# Editing a nanobody against a family 98 carbohydrate-binding module protein

The target is the glycosyl hydrolase family 98 putative carbohydrate-binding module domain-containing protein of *Actinoplanes xinjiangensis*.

Target sequence (possibly a single domain): MDLEPVAGAALIRVTAASVFDLPCATNTDRDRERAVRFAVPRGYGGFRSRVVSSGIRDIARLDVRGDNKTLTSVPFTPGQSEVDVSTAVAGHAVLELRITCARPGGAVTFFNAALTR

Starting nanobody (numbered sequentially, not by an antibody scheme): QVQLVESGGGSVQPGESLRLSCQASGRTHNFPYMAWYRQAPGKQRELVARIIDLYDPFYGDSAWGRFTISRDNTRNTVYLQMTSLNVEDTAVYYCNGIQPENSGPFSISSYWGRGTQVTVSS

The two are predicted to dock like this:
Amino acid sequence: MDLEPVAGAALIRVTAASVFDLPCATNTDRDRERAVRFAVPRGYGGFRSRVVSSGIRDIARLDVRGDNKTLTSVPFTPGQSEVDVSTAVAGHAVLELRITCARPGGAVTFFNAALTR
Amino acid sequence: QVQLVESGGGSVQPGESLRLSCQASGRTHNFPYMAWYRQAPGKQRELVARIIDLYDPFYGDSAWGRFTISRDNTRNTVYLQMTSLNVEDTAVYYCNGIQPENSGPFSISSYWGRGTQVTVSS
Repeated sequence: MDLEPVAGAALIRVTAASVFDLPCATNTDRDRERAVRFAVPRGYGGFRSRVVSSGIRDIARLDVRGDNKTLTSVPFTPGQSEVDVSTAVAGHAVLELRITCARPGGAVTFFNAALTR
Repeated sequence: QVQLVESGGGSVQPGESLRLSCQASGRTHNFPYMAWYRQAPGKQRELVARIIDLYDPFYGDSAWGRFTISRDNTRNTVYLQMTSLNVEDTAVYYCNGIQPENSGPFSISSYWGRGTQVTVSS
């Protein structure tokens, strides 16, 4: 599934069962947050992923959003952490994963990301 | 059982180069996520570089412009080419590999090597 960037984010390409990344900032003034978006096909009501943080320098927040509404927020602090993310997305047409970072540096990485019925 | 084994560490003078290797042994798997971390005495382990399928490598601030991560999938090996080394690069360097598992909705397997010492001193 190919993804379109939002303002201040780089294009991120995701395939089913692949690992993908949301980095905190690149080297531009517009890189205070990153997002990727997915279509939610009819019949899918859930999103799940294992999320691993690395290199976070200060507070970062991952928002799982449906149709511009935040559904789940997950905080990350410096150090490594692994978090299970499971979010109901039924009734939304677009799923957005958005990271907002207090400082540049680091990333969150998604494993086993899937839409579920 | 998978093991990650680092090699190539050693003692060098400032300005010199080293190439670290991390080879996966045991069952043969491609890791979609491979990374180098380092830990200097009294500091937290920090990301140096990582490589993920389909993406350009990502570098921590300490490695930017000086280090290059690469891999050879035919040998299940990831490399860290370090150039322009300075005293602040002295640390134990660790290899990390992560793969998704199909055993459950959140299952991953994360492997760490034992580390290889890099010492930069005049």

All structures and binding outcomes here are computed predictions, with no affinity measurements behind them.

## Candidate 1

Q: What do Pro32→Ile in CDR1 and Ile108→Asn in CDR3 do to the starting nanobody?

A: The pair is predicted to be strongly deleterious, so the start remains the incumbent. Binder Pro32 rests on target Val19, and Ile108 on target Arg50 and Phe111. The candidate has no reliable pose. Losing proline's rigidity or isoleucine's nonpolar surface could each be responsible.

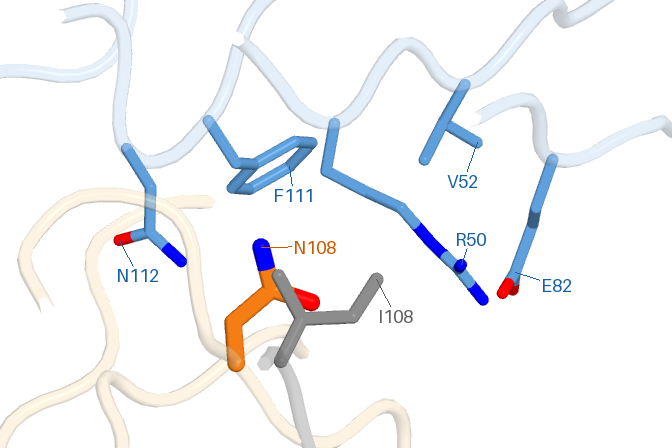
Ile108→Asn is laid onto the earlier pose near target Arg50 and Phe111, with the old side chain gray, the new one orange and target residues blue. Each close-up shows one of several predicted models, with close polar atoms joined by dashes; some don't hold up in repeat predictions, and the text doesn't count them.

## Candidate 2

Q: How do Ile52→Leu in CDR2 and Ile108→Leu in CDR3 fare?

A: Predicted affinity rises, and this candidate becomes the incumbent. Leu52 keeps isoleucine's contacts with target Asp21 and Thr109, while Leu108 keeps target Arg50 and Phe111 and adds Glu82. Binder Asn96 also gains a hydrogen bond to target Gln80, though binder Phe106 leaves target Asp84 and Val85. Moving a branch point may improve the fit without sacrificing hydrophobicity, but neither edit is tested alone.

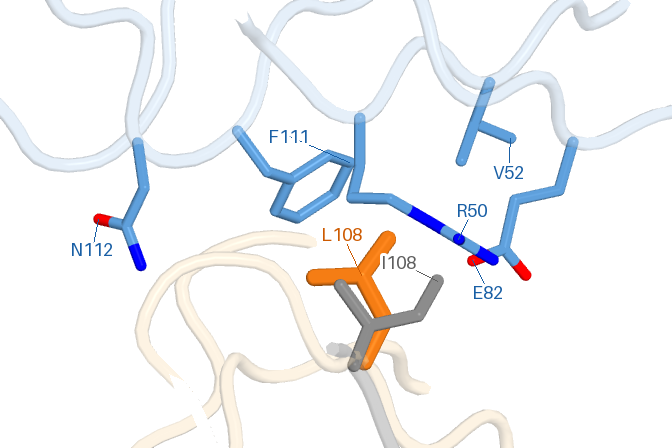
Ile108→Leu is shown with target Arg50, Glu82 and Phe111.

## Candidate 3

Q: What follows from Tyr33→Glu in CDR1 with Leu108→Phe?

A: The candidate is predicted to bind far more weakly and is dropped. In the incumbent, both binder residues lie against target Phe111; after the edits, no dependable pose emerges. A charge may be unwelcome beside that ring, or phenylalanine may be too bulky for leucine's place.

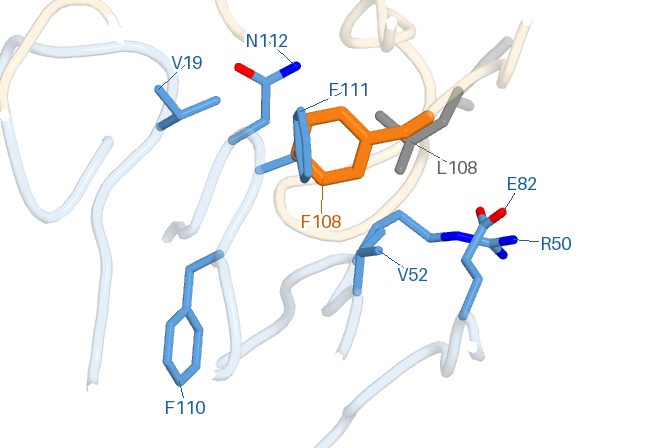
Leu108→Phe is overlaid on the earlier pose near target Arg50, Glu82 and Phe111.

## Candidate 4

Q: What is the effect of Ser110→Tyr in CDR3?

A: It is predicted to diminish binding, so serine stays. Serine makes no lasting contact, whereas tyrosine lies against target Glu82 and hydrogen-bonds to it. However, binder Leu52, Pro100 and Phe106 lose contact with target Thr109, Asn112 and Ala114, respectively. Accommodating the large ring may cost more than the new bond provides.

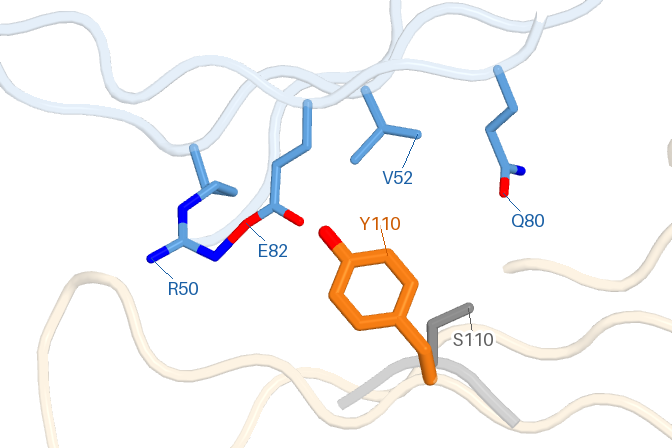
Ser110→Tyr is shown with target Gln80 and Glu82.

## Candidate 5

Q: How does the incumbent respond to Tyr33→Ile with Tyr55→Lys in CDR2?

A: Predicted affinity falls sharply, and both tyrosines stay. Binder Tyr33 meets target Phe111, and Tyr55 meets target Phe20. The edits remove both aromatic pairings, which may explain why the candidate cannot be placed with confidence, though their shares are unknown.

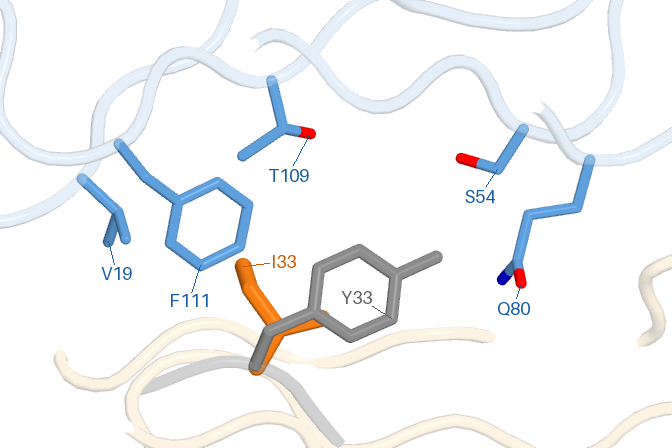
Tyr33→Ile is overlaid on the earlier pose near target Ser54, Gln80 and Phe111.

## Candidate 6

Q: What happens with Phe106→Trp and Leu108→Asn, both in CDR3?

A: They are predicted to diminish binding greatly and are discarded. Binder Phe106 sits against target Leu11, Arg48 and Ala114, and Leu108 against target Arg50, Glu82 and Phe111. No trustworthy pose remains. Tryptophan may crowd its site, or asparagine may be too polar to replace leucine.

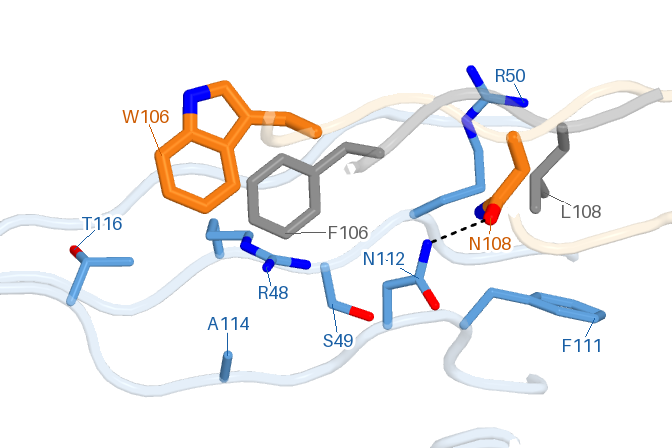
Phe106→Trp and Leu108→Asn are shown with target Arg48, Arg50, Phe111 and Ala114.

## Candidate 7

Q: What comes of Tyr33→Ile with Ile98→Leu in CDR3?

A: This pair is predicted to be highly deleterious, leaving the incumbent in place. Binder Ile98 touches target Val52 and Phe111, sharing the latter with Tyr33. The candidate's pose is too uncertain to read. Its overlap with candidate 5 casts suspicion on Tyr33→Ile without clearing Ile98→Leu.

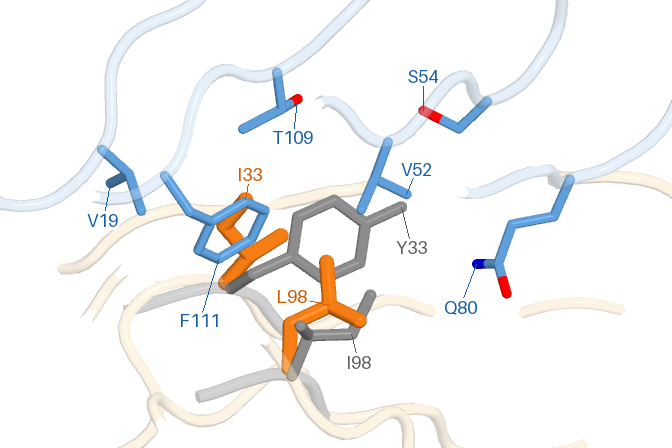
Tyr33→Ile and Ile98→Leu are overlaid on the earlier pose near target Val52 and Phe111.

## Candidate 8

Q: How do Thr28→Leu in CDR1 and Phe58→Leu in CDR2 compare with the incumbent?

A: The candidate is predicted to bind more tightly and becomes the incumbent. Binder position 28 has no persistent contact before or after. Phe58 lies on target Gly105 and Gly106, whereas Leu58 lies on target Ser54 and Gly106; binder Tyr55 also picks up target Asp21. Leucine may settle more easily among these small residues, but the credit belongs to the pair.

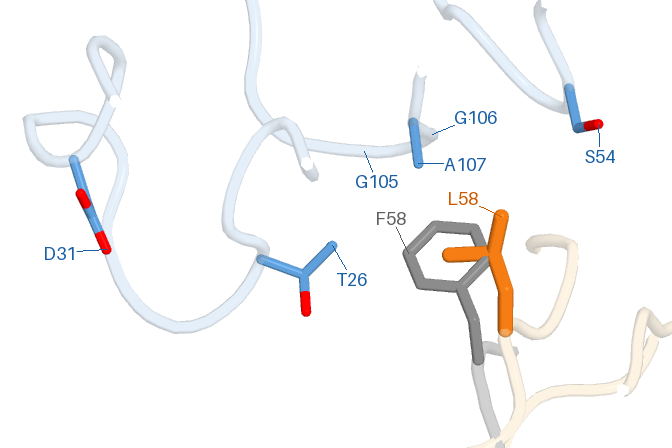
Phe58→Leu is shown with target Ser54, Gly105 and Gly106.

## Candidate 9

Q: What does Leu108→Arg do on its own?

A: Predicted affinity falls steeply, so leucine stays. Its contacts with target Arg50, Glu82 and Phe111 give way to an unresolved pose. Although that glutamate might seem a partner for arginine, the edit also brings positive charge toward target Arg50 and removes compact nonpolar packing. The position appears to favor a medium-sized aliphatic residue.

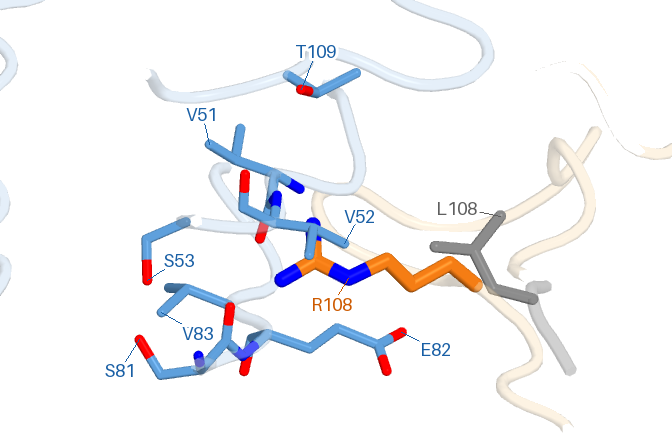
Leu108→Arg is overlaid on the earlier pose near target Val52, Ser53 and Glu82.

## Candidate 10

Q: What is the outcome of Ser110→His?

A: The edit is predicted to boost binding and joins the incumbent. Serine only grazes target Gln80, while histidine hydrogen-bonds to target Glu82. Binder Phe106 also gains a backbone hydrogen bond with target Arg50. Histidine apparently reaches the carboxylate without the disruption that accompanies tyrosine in candidate 4.

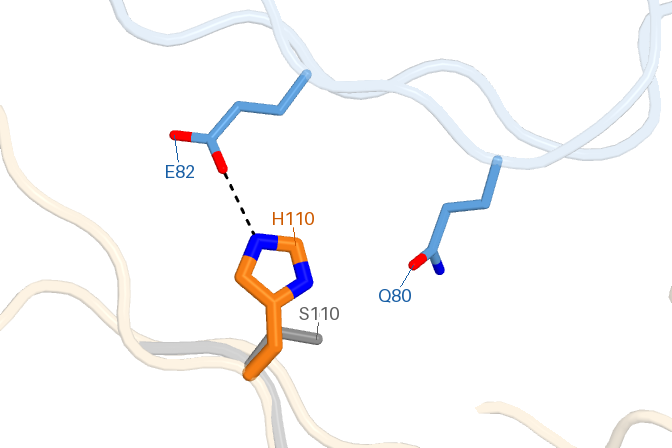
Ser110→His is shown with target Gln80 and Glu82.

## Candidate 11

Q: How does Tyr33→Ser fare with Leu54→Ser in CDR2?

A: The combination is predicted to bind much more weakly and is set aside. In this incumbent, Tyr33 hydrogen-bonds to target Ser54 and Gln80 while resting on target Phe111; serine keeps only the Phe111 contact. Binder position 54 loses a faint touch on target Ala17. Binder Asn96, Ile98 and Phe106 also lose contacts. The missing hydrogen bonds make position 33 the likelier cause.

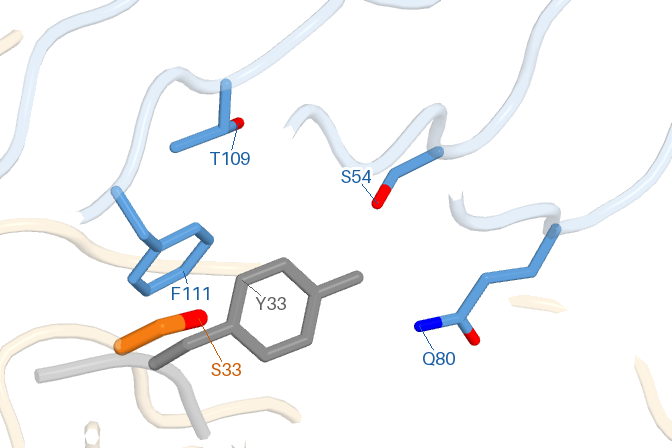
Tyr33→Ser is shown with target Ser54, Gln80 and Phe111.

## Candidate 12

Q: What if Tyr33→Ser accompanies His110→Tyr?

A: Predicted affinity falls a long way, and neither edit is kept. Ser33 again lacks the bonds to target Ser54 and Gln80, and binder Asn96 loses its own bond to that glutamine. Tyr110 keeps the bond to target Glu82 and adds packing there, which evidently does not offset the losses.

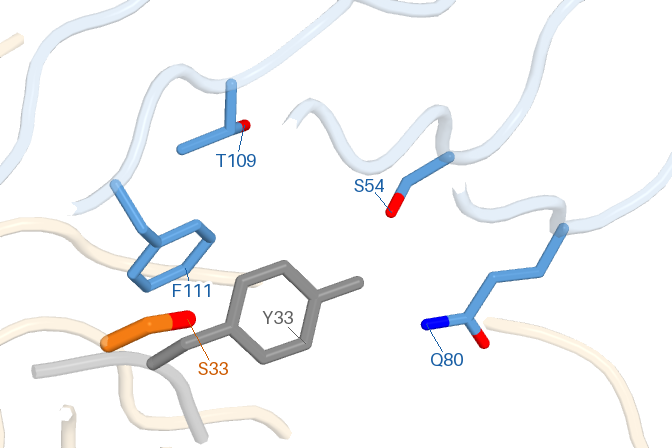
Tyr33→Ser is shown beside target Ser54, Gln80, Thr109 and Phe111.

## Candidate 13

Q: What does His110→Tyr do alone?

A: It is predicted to be deleterious, so histidine stays. Both rings hydrogen-bond to target Glu82, and tyrosine also presses against it, but binder Phe106 loses target Leu11. As in candidate 4, tyrosine here coincides with lost packing elsewhere in CDR3, suggesting that its extra length disturbs the loop.

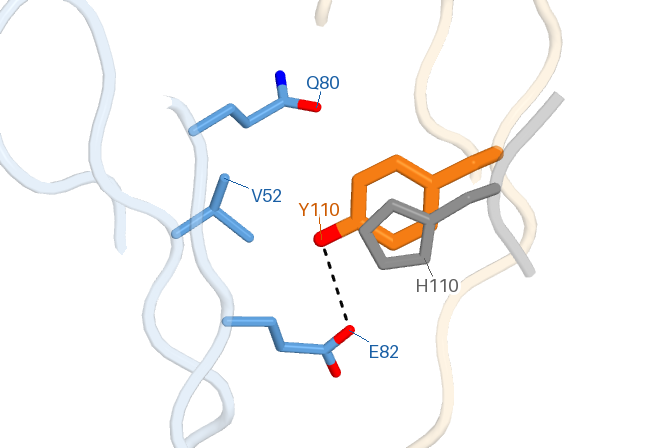
His110→Tyr is shown with target Val52, Gln80 and Glu82.

## Candidate 14

Q: What is the effect of Asp56→Ser in CDR2 with Ser103→Ala in CDR3?

A: The pair is predicted to be neutral, and the incumbent stands. Neither binder position engages the target consistently before or after, so the charge and hydroxyl at these positions probably contribute little to the interface.

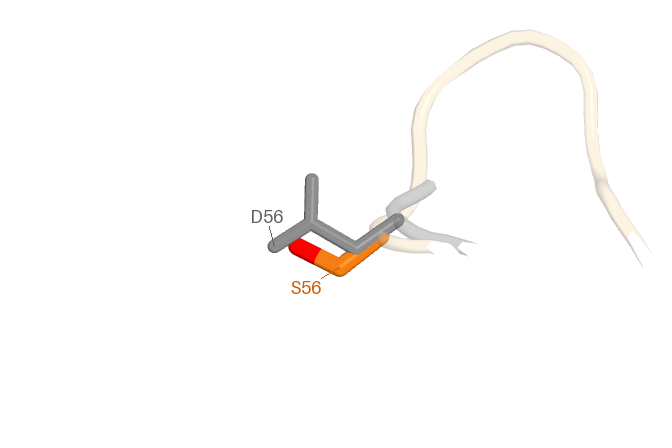
Asp56→Ser is shown with no target residue near enough to draw.

## Candidate 15

Q: How does Leu54→Ser fare alone?

A: Predicted affinity is about unchanged, and the edit is not adopted. Leucine merely brushes target Ala17, and serine makes no regular contact. That touch seems dispensable, pointing to Tyr33→Ser as the source of candidate 11's loss.

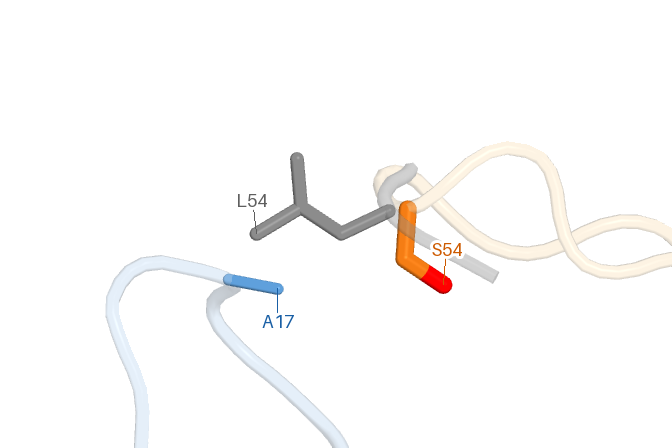
Leu54→Ser is shown with target Ala17.

## Candidate 16

Q: And Tyr33→Ser alone?

A: It is predicted to diminish binding severely, so tyrosine stays. Serine still touches target Phe111 but makes no hydrogen bond to target Ser54 or Gln80. Binder Asn96 also loses its bond to target Gln80, while binder Leu47 and Leu58 lose target Gly55 and Ser54, respectively. Tyrosine seems to need both its ring and its distant hydroxyl, a combination that serine, isoleucine and glutamate all lack.

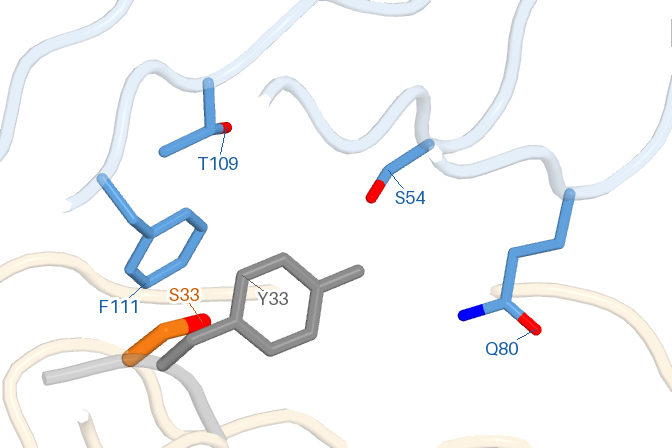
Tyr33→Ser is shown among target Ser54, Gln80 and Phe111.

## Candidate 17

Q: What follows from Asp53→Leu in CDR2?

A: The candidate is predicted to bind more weakly, and aspartate stays. Neither side chain has a stable target contact, yet binder Phe106 loses its packing on target Leu11 and its backbone bond with target Arg50. The local contacts do not explain this; an indirect effect on loop shape is possible.

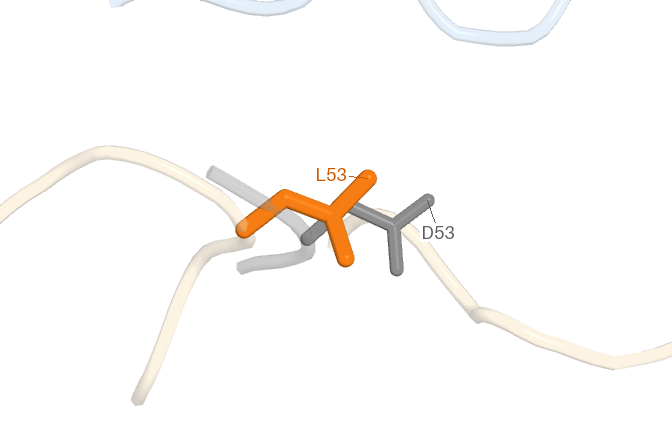
Asp53→Leu is shown with no target residue in drawing range.

## Candidate 18

Q: What does His29→Ser in CDR1 do?

A: It is predicted to be neutral and is not carried forward. Neither residue makes sustained contact with the target. The backbone bond between binder Phe106 and target Arg50 disappears here too, so its loss alone probably does not account for candidate 17.

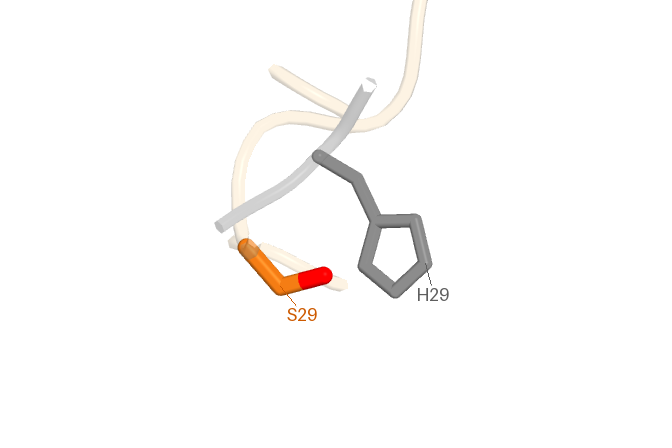
His29→Ser is shown with no target residue close enough to include.

## Candidate 19

Q: What is the effect of Arg50→Trp in the binder's CDR2?

A: Predicted affinity falls heavily, and arginine stays. It forms a salt bridge with target Asp21 and a hydrogen bond to target Thr109. Tryptophan instead lies on target Ser54, Gly55 and Gly106; the pose moves, and binder Leu47, Leu52 and Leu58 each lose packing. A bulky neutral ring cannot replace the charge pairing, which probably helps position the nanobody.

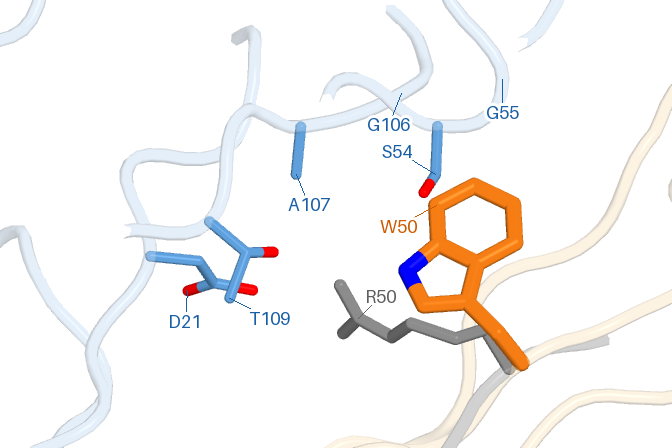
Arg50→Trp is shown with target Asp21, Ser54, Gly55, Gly106 and Thr109.

## What the predictions favor

The best design is candidate 10, carrying Thr28→Leu, Ile52→Leu, Phe58→Leu, Ile108→Leu and Ser110→His. It is predicted to bind far more tightly than the start, with a confidently modelled interface.

Its sequence: QVQLVESGGGSVQPGESLRLSCQASGRLHNFPYMAWYRQAPGKQRELVARILDLYDPLYGDSAWGRFTISRDNTRNTVYLQMTSLNVEDTAVYYCNGIQPENSGPFSLSHYWGRGTQVTVSS

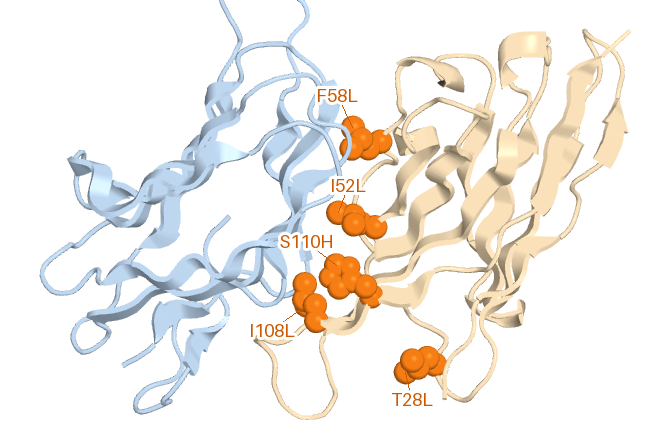
The whole final complex is shown with the target pale blue, the binder pale orange and the side chains that differ from the start as orange spheres.

The predictions favor nonpolar packing around target Phe111, supplied by binder Tyr33, Ile98, Pro100 and Leu108, with well-placed polar partners nearby. Single edits give the clearest guidance. Binder position 33 favors tyrosine, which also reaches target Ser54 and Gln80. Position 50 favors arginine opposite target Asp21, position 108 favors leucine over arginine, and position 110 favors histidine opposite target Glu82.

Leucines at binder positions 52 and 58 fit the model, though their support comes from paired edits. Binder Pro32 on target Val19, Tyr55 on target Phe20, and Phe106 against target Leu11, Arg48 and Ala114 are never edited alone. Binder Tyr37 and Asn96 hydrogen-bond to target Gln80, and binder Asp61 forms a salt bridge with target Arg57, but these three go untested.

Binder positions 29, 54, 56 and 103 tolerate the small residues tried. The predictions argue against shrinking Tyr33, trading binder Arg50 for a bulky ring, and placing arginine at 108, tyrosine at 110 or leucine at 53. A new contact appears worthwhile only when the surrounding interface holds together.